# Side-chain replacements in a minibinder against ribosomal protein bS6

The site on bacterial small ribosomal subunit protein bS6 posed a mixed chemical problem. Strand backbone offered hydrogen bonds, nonpolar side chains offered surface to cover, and charged residues lay around both. A binder had to satisfy these different groups from a single fold.

Target sequence: MSKKTRRGLPGQLRSYETVVVVDPQIGDDVIKSIVEKTKEVIAGHNGTVTKVEDWGKRKLAYIIDKKTYGQYTCIEFEGPGEVVKGLTDYYHISENILRHITLLIDSRLREERKREKAPAKEPGSQDEMFV

Starting 78-residue minibinder: GKRRYIDIAPFDEEDGEPIVMMNLNYDDDDSIAEIKEKISALKKEVEEYPYMSEEQKQLVLDFLDAKEAELDALEAAQ

Modelled complex:
Amino acid sequence: MSKKTRRGLPGQLRSYETVVVVDPQIGDDVIKSIVEKTKEVIAGHNGTVTKVEDWGKRKLAYIIDKKTYGQYTCIEFEGPGEVVKGLTDYYHISENILRHITLLIDSRLREERKREKAPAKEPGSQDEMFV
Amino acid sequence: GKRRYIDIAPFDEEDGEPIVMMNLNYDDDDSIAEIKEKISALKKEVEEYPYMSEEQKQLVLDFLDAKEAELDALEAAQ
Repeated sequence: MSKKTRRGLPGQLRSYETVVVVDPQIGDDVIKSIVEKTKEVIAGHNGTVTKVEDWGKRKLAYIIDKKTYGQYTCIEFEGPGEVVKGLTDYYHISENILRHITLLIDSRLREERKREKAPAKEPGSQDEMFV
Repeated sequence: GKRRYIDIAPFDEEDGEPIVMMNLNYDDDDSIAEIKEKISALKKEVEEYPYMSEEQKQLVLDFLDAKEAELDALEAAQ
């Protein structure tokens, strides 16, 4: 049966988004170091970070460790599925990470979102290049 | 109490790669009712999550529904 493949084969490069939610009370320098470590884990599992977005302080869906807010960072990367497993292991041992959400990005949906979000050809994204 | 987590990692049987990975945190002292409240809050967040595909949402919601049913059975056995 010929069916559309949504997922990569083991080892195939795929686009992912990981949102890491950190305890905002540990201070900006510690939060930054956790984000940098997250990027190191991605690179260490043959992933490549393509975008980092600071989503700021947001209310948690439920209270975790008596915290009602978290510092959200969204990291887009390309890499094999092994990166997701490596991230999960890191997130589990990191006590200041309150939540994490990692999603496979469908490339067609990603292109549609880029066209919809980009009302003009403004320089400001890594994808906008002339030549 | 001690912080505990449940991994939510539905994956395709054919390739074994997760298409979504997230966690539910709870305390090992939480009552069944408290855990169910956290699951309910997480389901609402997932339903409203703008970057999940409908397939990813449904996989997570199905997992959470199964977990709720498991907790309902434990509660009824008390």

All structures, and the effect of every sequence change, came from computational prediction rather than measurement.

In the starting model, the binder's second strand ran along target residues H100 to L104. Its first strand reached target D65 and H92, its first helix lay against target Y62, and the loop after that helix covered target I101 and L103. Each variant was built on the current lead and compared with it. Replacement positions refer to the binder.

## The second strand and nearby loops

As a result of replacing E with D at position 17 and N with V at position 25, predicted affinity increased. In the loop before the second strand, binder E17 had only grazed the target, whereas the shorter D17 formed a salt bridge with target R14 and touched G81. Binder V25, a residue well suited to strands, kept the backbone hydrogen bond to target Y62 and the contact with I64, but lost the bond to the L98 backbone. Neither replacement was isolated, and both were carried forward in the new lead.

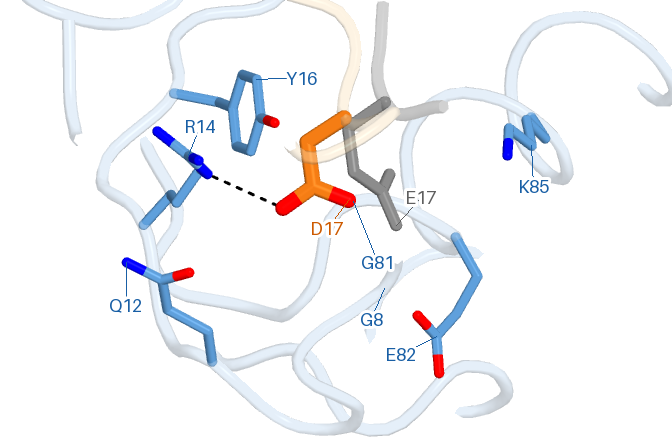
E to D at position 17 near target R14 and G81, with the old side chain in gray, the new one in orange and target residues in blue. These views use one predicted model apiece and draw its polar contacts as dashes; the text goes by what most predictions agree on, which may be fewer bonds.

The variant with I to V at position 19 was expected to bind on par with the current lead. The smaller loop residue kept both the backbone pairing and the contact with target L104, so the extra carbon of isoleucine appeared dispensable.

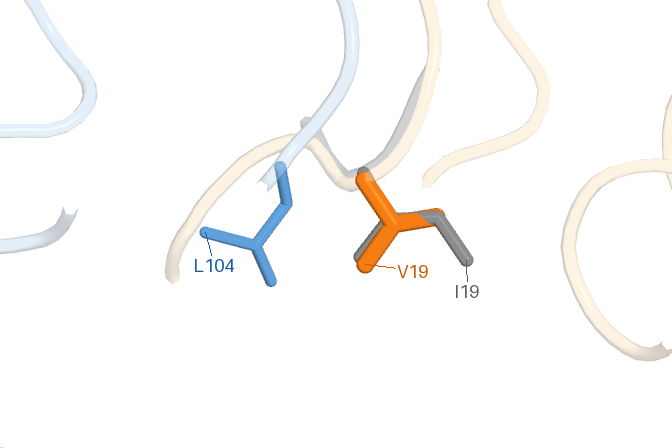
I to V at position 19, beside target L104.

In this binder, P to V at position 18 did not alter predicted binding. Valine still touched target V84, but this loop position lost its backbone hydrogen bond to target Y16, and binder residues 17 and 18 both lost contact with target G81. Those contacts apparently mattered little here.

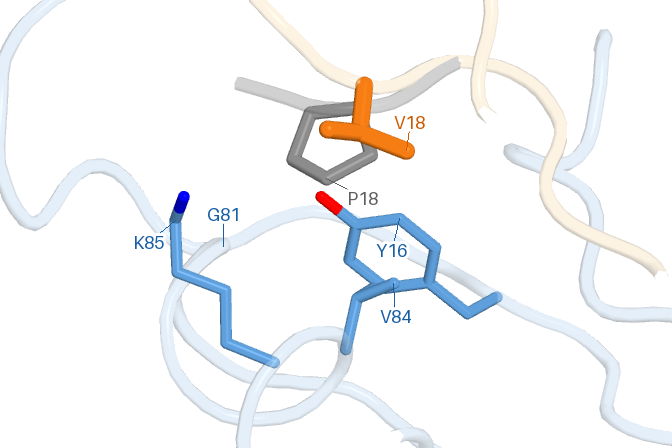
P to V at position 18, near target Y16, G81 and V84.

Replacing M with I at position 52, in the loop between the helices, probably made no difference to modelled binding. Both side chains rested against target L103, consistent with a nonpolar contact that accepted either shape.

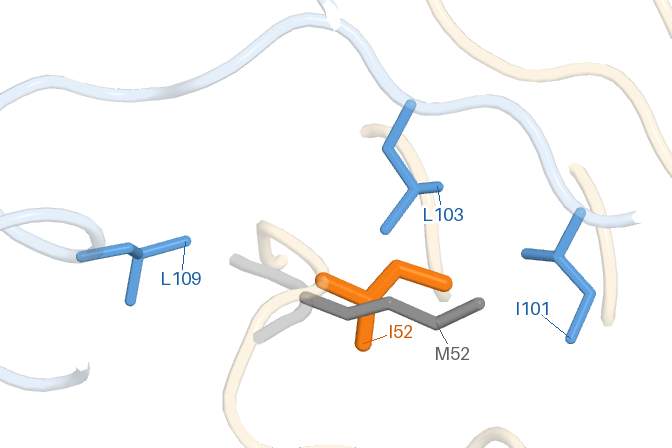
M to I at position 52, near target I101, L103 and L109.

## Contacts around target Y62, R14 and the central strand

Together, L to Q at position 24 and K to R at position 38 greatly weakened predicted binding. On the second strand, binder L24 had brushed target Y62, while Q24 hydrogen-bonded to Y62 and R99. Binder R38, on the first helix, lay against Y62 as lysine had. Elsewhere, binder N23 gained backbone pairing with target H100, and binder R3 lost its bond to the target I97 backbone. The new polar contacts may not have repaid the cost of shedding water, but neither replacement could be singled out.

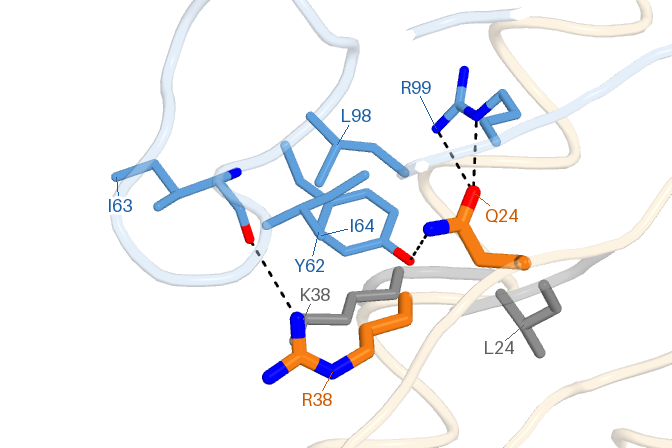
L to Q at position 24 and K to R at position 38, around target Y62 and R99.

With I to L at position 19 and S to D at position 40, predicted affinity held. Binder L19 no longer rested against target L104 but kept the backbone pairing, suggesting that the main chain mattered more there. Position 40, on the first helix, made no stable target contact with either residue.

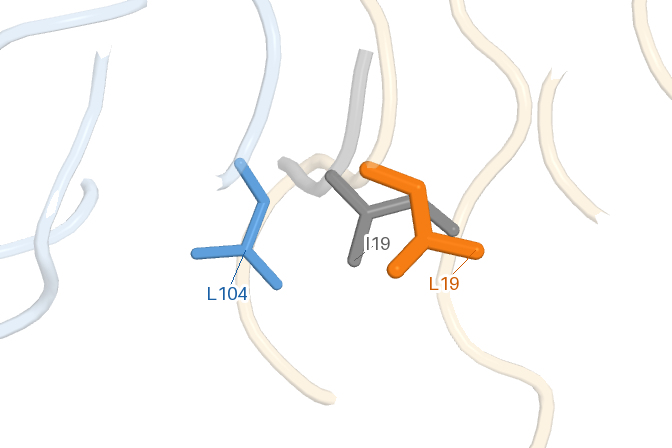
I to L at position 19, beside target L104.

The variant with D to G at position 17 was expected to match the current lead. Glycine gave up the salt bridge to target R14 and the contact with G81, and instead bonded to R14 through its backbone. The salt bridge was therefore probably not essential, and the lead retained D17.

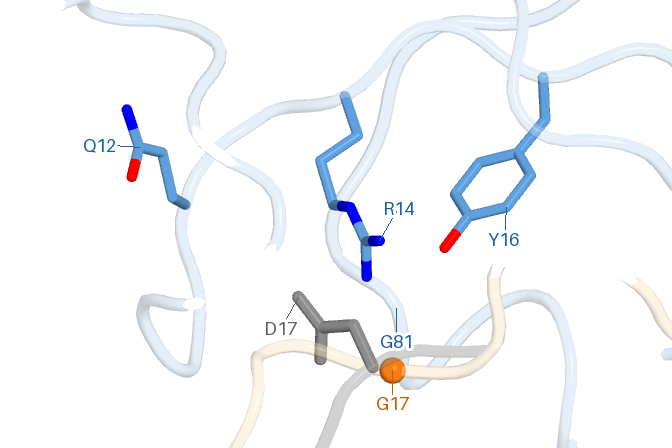
D to G at position 17, near target R14 and G81.

In this binder, Y to W at position 51 with Q to Y at position 56 sharply reduced predicted binding. The loop residue at 51 touched target R113 before and after. On the second helix, binder Q56 had hydrogen-bonded to the target L104 backbone, whereas Y56 merely skimmed L104. A poor fit of the ring at 56 was plausible, although the larger ring at 51 could also have contributed.

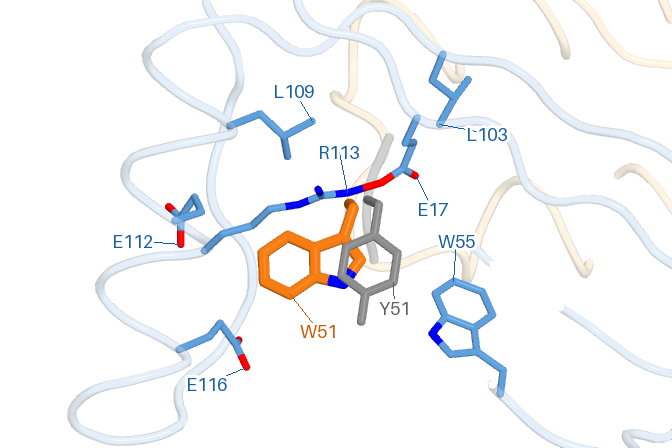
Y to W at position 51, near target W55, L103 and R113.

Replacing M with F at position 22 probably impaired modelled binding. Both residues met target I101 from the second strand, and the variant added a hydrogen bond from binder N23 to target H100 and a contact between binder L42 and target Y62. These contacts did not explain the decline, though a rigid ring may have fitted less well than flexible methionine.

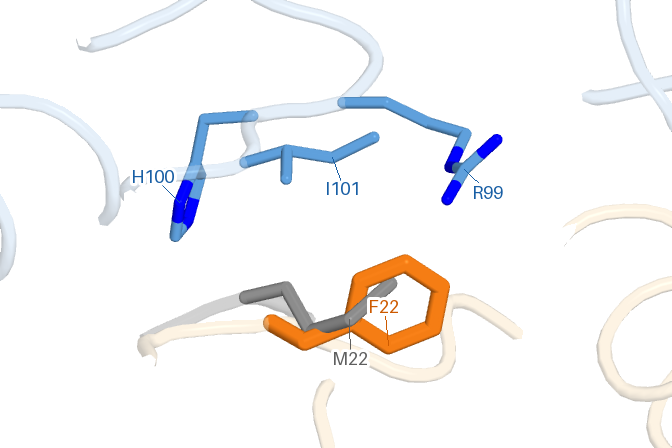
M to F at position 22, near target R99, H100 and I101.

## The binder's strands and the loop between them

Replacing D with T at position 15 improved predicted binding. Binder D15 had touched target K4, while the uncharged T15 made only glancing contact with target R6, G8, Q12 and R14. Binder D17 also lost contact with target G81, binder I19 no longer rested against target L104, and binder N23 lost its bond to the target H100 backbone. The contacts offered no clear reason for the gain. T15 was carried forward in the new lead.

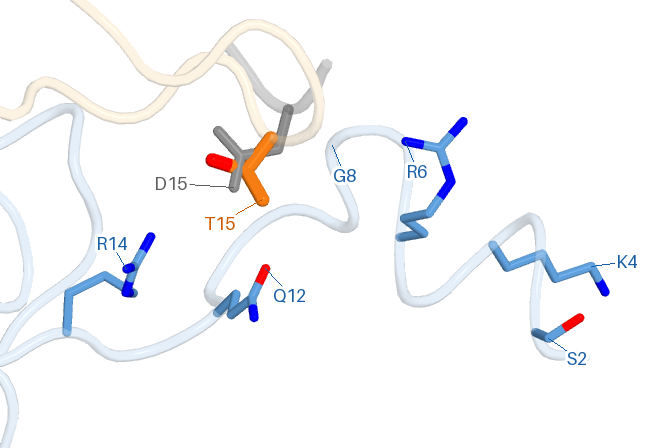
D to T at position 15, near target K4, R6 and R14.

As a result of R to Y at position 3, predicted affinity fell steeply, and the variant could not be placed reliably on the target. From the first strand, binder R3 had formed a salt bridge with target D65 and hydrogen bonds to the backbone of E95 and I97. Tyrosine lacks arginine's charge and its several hydrogen-bond donors, which likely accounted for the loss.

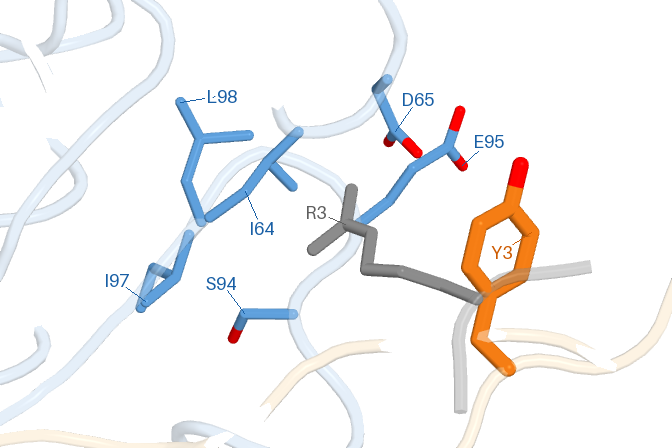
R to Y at position 3, laid onto the earlier pose near target D65, E95 and I97.

The variant with M to F at position 22, now built on the T15 lead, was expected to bind more weakly than that lead. Contact with target I101 persisted, while binder Y5 gained contact with target H92 and binder L42 with target Y62. Added contacts again accompanied a decline, supporting a preference for methionine over phenylalanine.

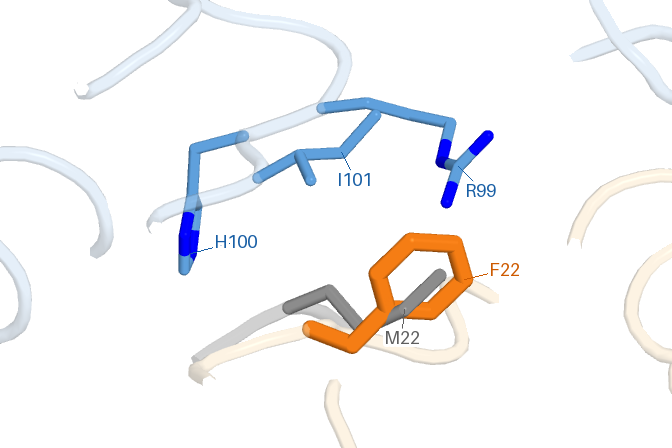
M to F at position 22, beside target H100 and I101.

In this binder, L to V at position 24 did not alter predicted binding. Leucine had lain against target Y62 in this lead, and the shorter valine scarcely reached it. Close contact from this position thus seemed unnecessary.

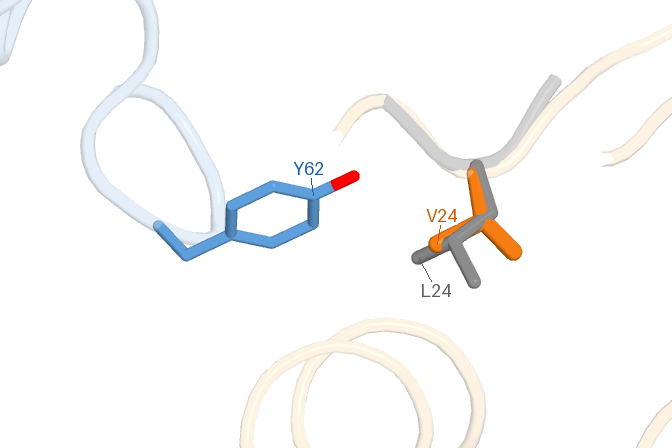
L to V at position 24, beside target Y62.

## The loops, the second helix and the strand end

Replacing E with V at position 14 and Y with F at position 51 probably made no difference to modelled binding. Loop position 14 remained marginal, shifting from target R6, R7 and G8 to P10. Binder F51 touched target E122, whereas tyrosine had touched W55 and R113. Neither the hydroxyl nor those particular partners appeared to be required.

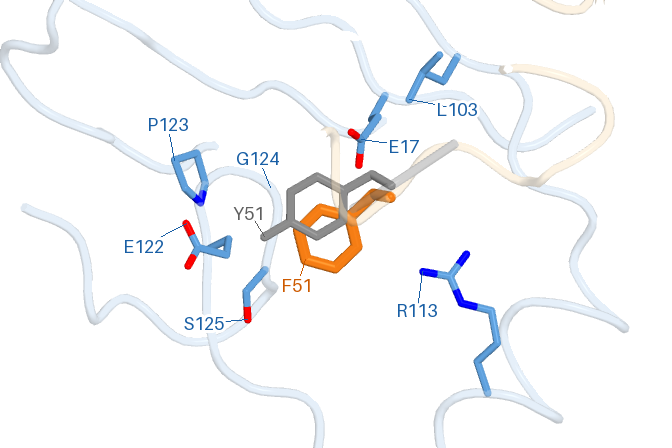
Y to F at position 51, near target R113 and E122.

Together, Y to K at position 49 and Y to A at position 51 greatly weakened predicted binding, and the binder adopted a different pose. Binder Y49 had covered target I101 and L103, and binder Y51 had met target W55 and R113. Neither new residue kept a stable contact. The loop probably needed aromatic or nonpolar bulk, though the share of each position was unresolved.

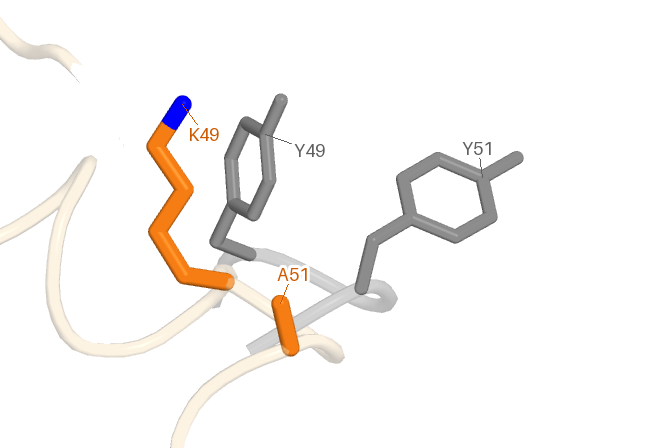
Y to K at position 49 and Y to A at position 51, with the old binder laid onto the new pose and no target residue close enough to draw.

With Q to W at position 56, predicted affinity decreased sharply, and no reliable binding pose emerged. The bulky indole may have been unable to fit where glutamine's slender amide had bonded to the target L104 backbone. This variant showed that position 56 was sensitive on its own.

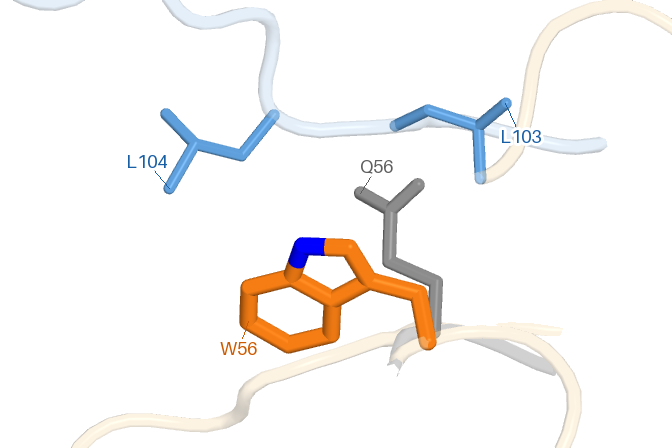
Q to W at position 56, laid onto the earlier pose near target L103 and L104.

The variant with P to W at position 50 was expected to bind about as well as the current lead. Neither loop residue engaged the target steadily, which may explain why the bulk was tolerated. Binder Y49 lost contact with target I101 at no evident cost.

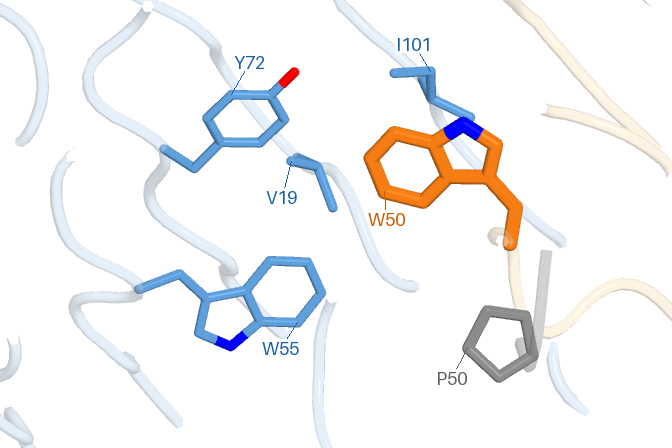
P to W at position 50, with the old binder laid onto the new pose near target W55 and I101.

In this binder, P to V at position 18 with Q to R at position 56 strongly reduced predicted binding. Binder V18 lost the hydrogen bond to target Y16 and the contact with G81, and only grazed V84. Binder R56 kept a bond to the target L104 backbone. Because V18 had been neutral in an earlier lead, arginine was the likelier cause. If so, the bond alone was insufficient, and size or charge also mattered.

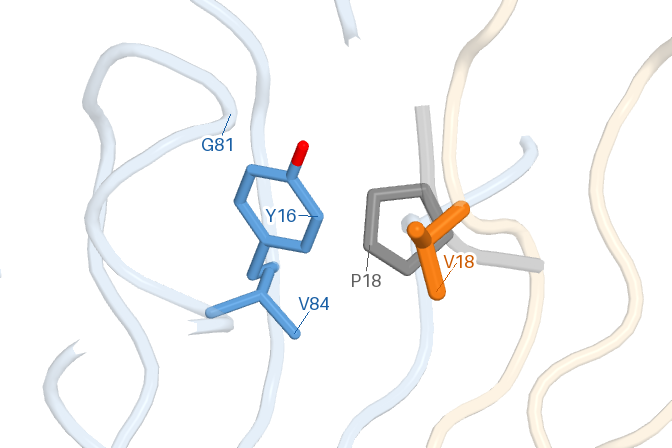
P to V at position 18, near target Y16, G81 and V84.

Replacing V with L at position 25 probably impaired modelled binding. Leucine kept the backbone bond to target Y62 and the contact with I64, and additionally reached L98. The extra contact did not explain the decline, but valine's compact, beta-branched shape may have suited the strand better.

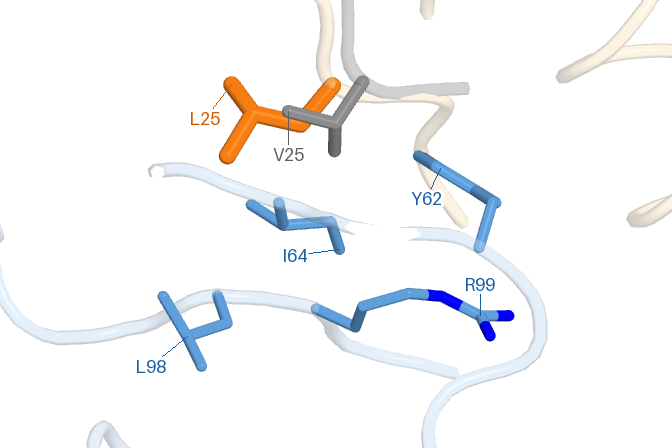
V to L at position 25, near target Y62, I64 and L98.

## What the predictions favor on bS6

The best design carried D to T at position 15, E to D at position 17 and N to V at position 25. It had a confidently modelled interface and was predicted to bind far better than the starting design.

Final sequence: GKRRYIDIAPFDEETGDPIVMMNLVYDDDDSIAEIKEKISALKKEVEEYPYMSEEQKQLVLDFLDAKEAELDALEAAQ

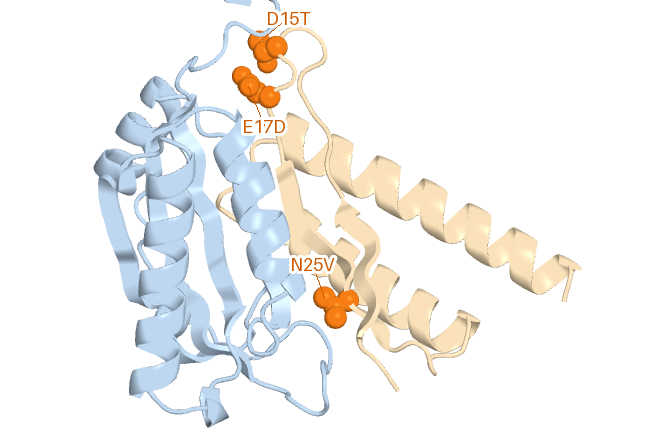
The final complex, with the target in pale blue, the binder in pale orange and side chains that differ from the start as orange spheres.

The predictions favored a binder strand paired with the target backbone, through binder I19 to target L104 and binder M21 to target T102, with nonpolar side chains covering target V84, T88, I101 and L103. Methionine was preferred to phenylalanine at binder position 22, and valine to leucine at 25. Around this strand, the models favored arginine at binder position 3 for target D65 and the nearby backbone, glutamine at 56 for the target L104 backbone, and retention of aromatic bulk in the 49 and 51 pair. Threonine was preferred to aspartate at 15, for no clear structural reason.

Binder positions 14, 17, 18, 19, 24, 40, 50 and 52 each accepted at least one alternative with little predicted effect. The predictions argued against tyrosine at 3, larger residues at 56, removal of both loop tyrosines, and the combination of glutamine at 24 with arginine at 38. They also gave no support to adding contacts for their own sake, since several variants gained contacts while losing predicted affinity.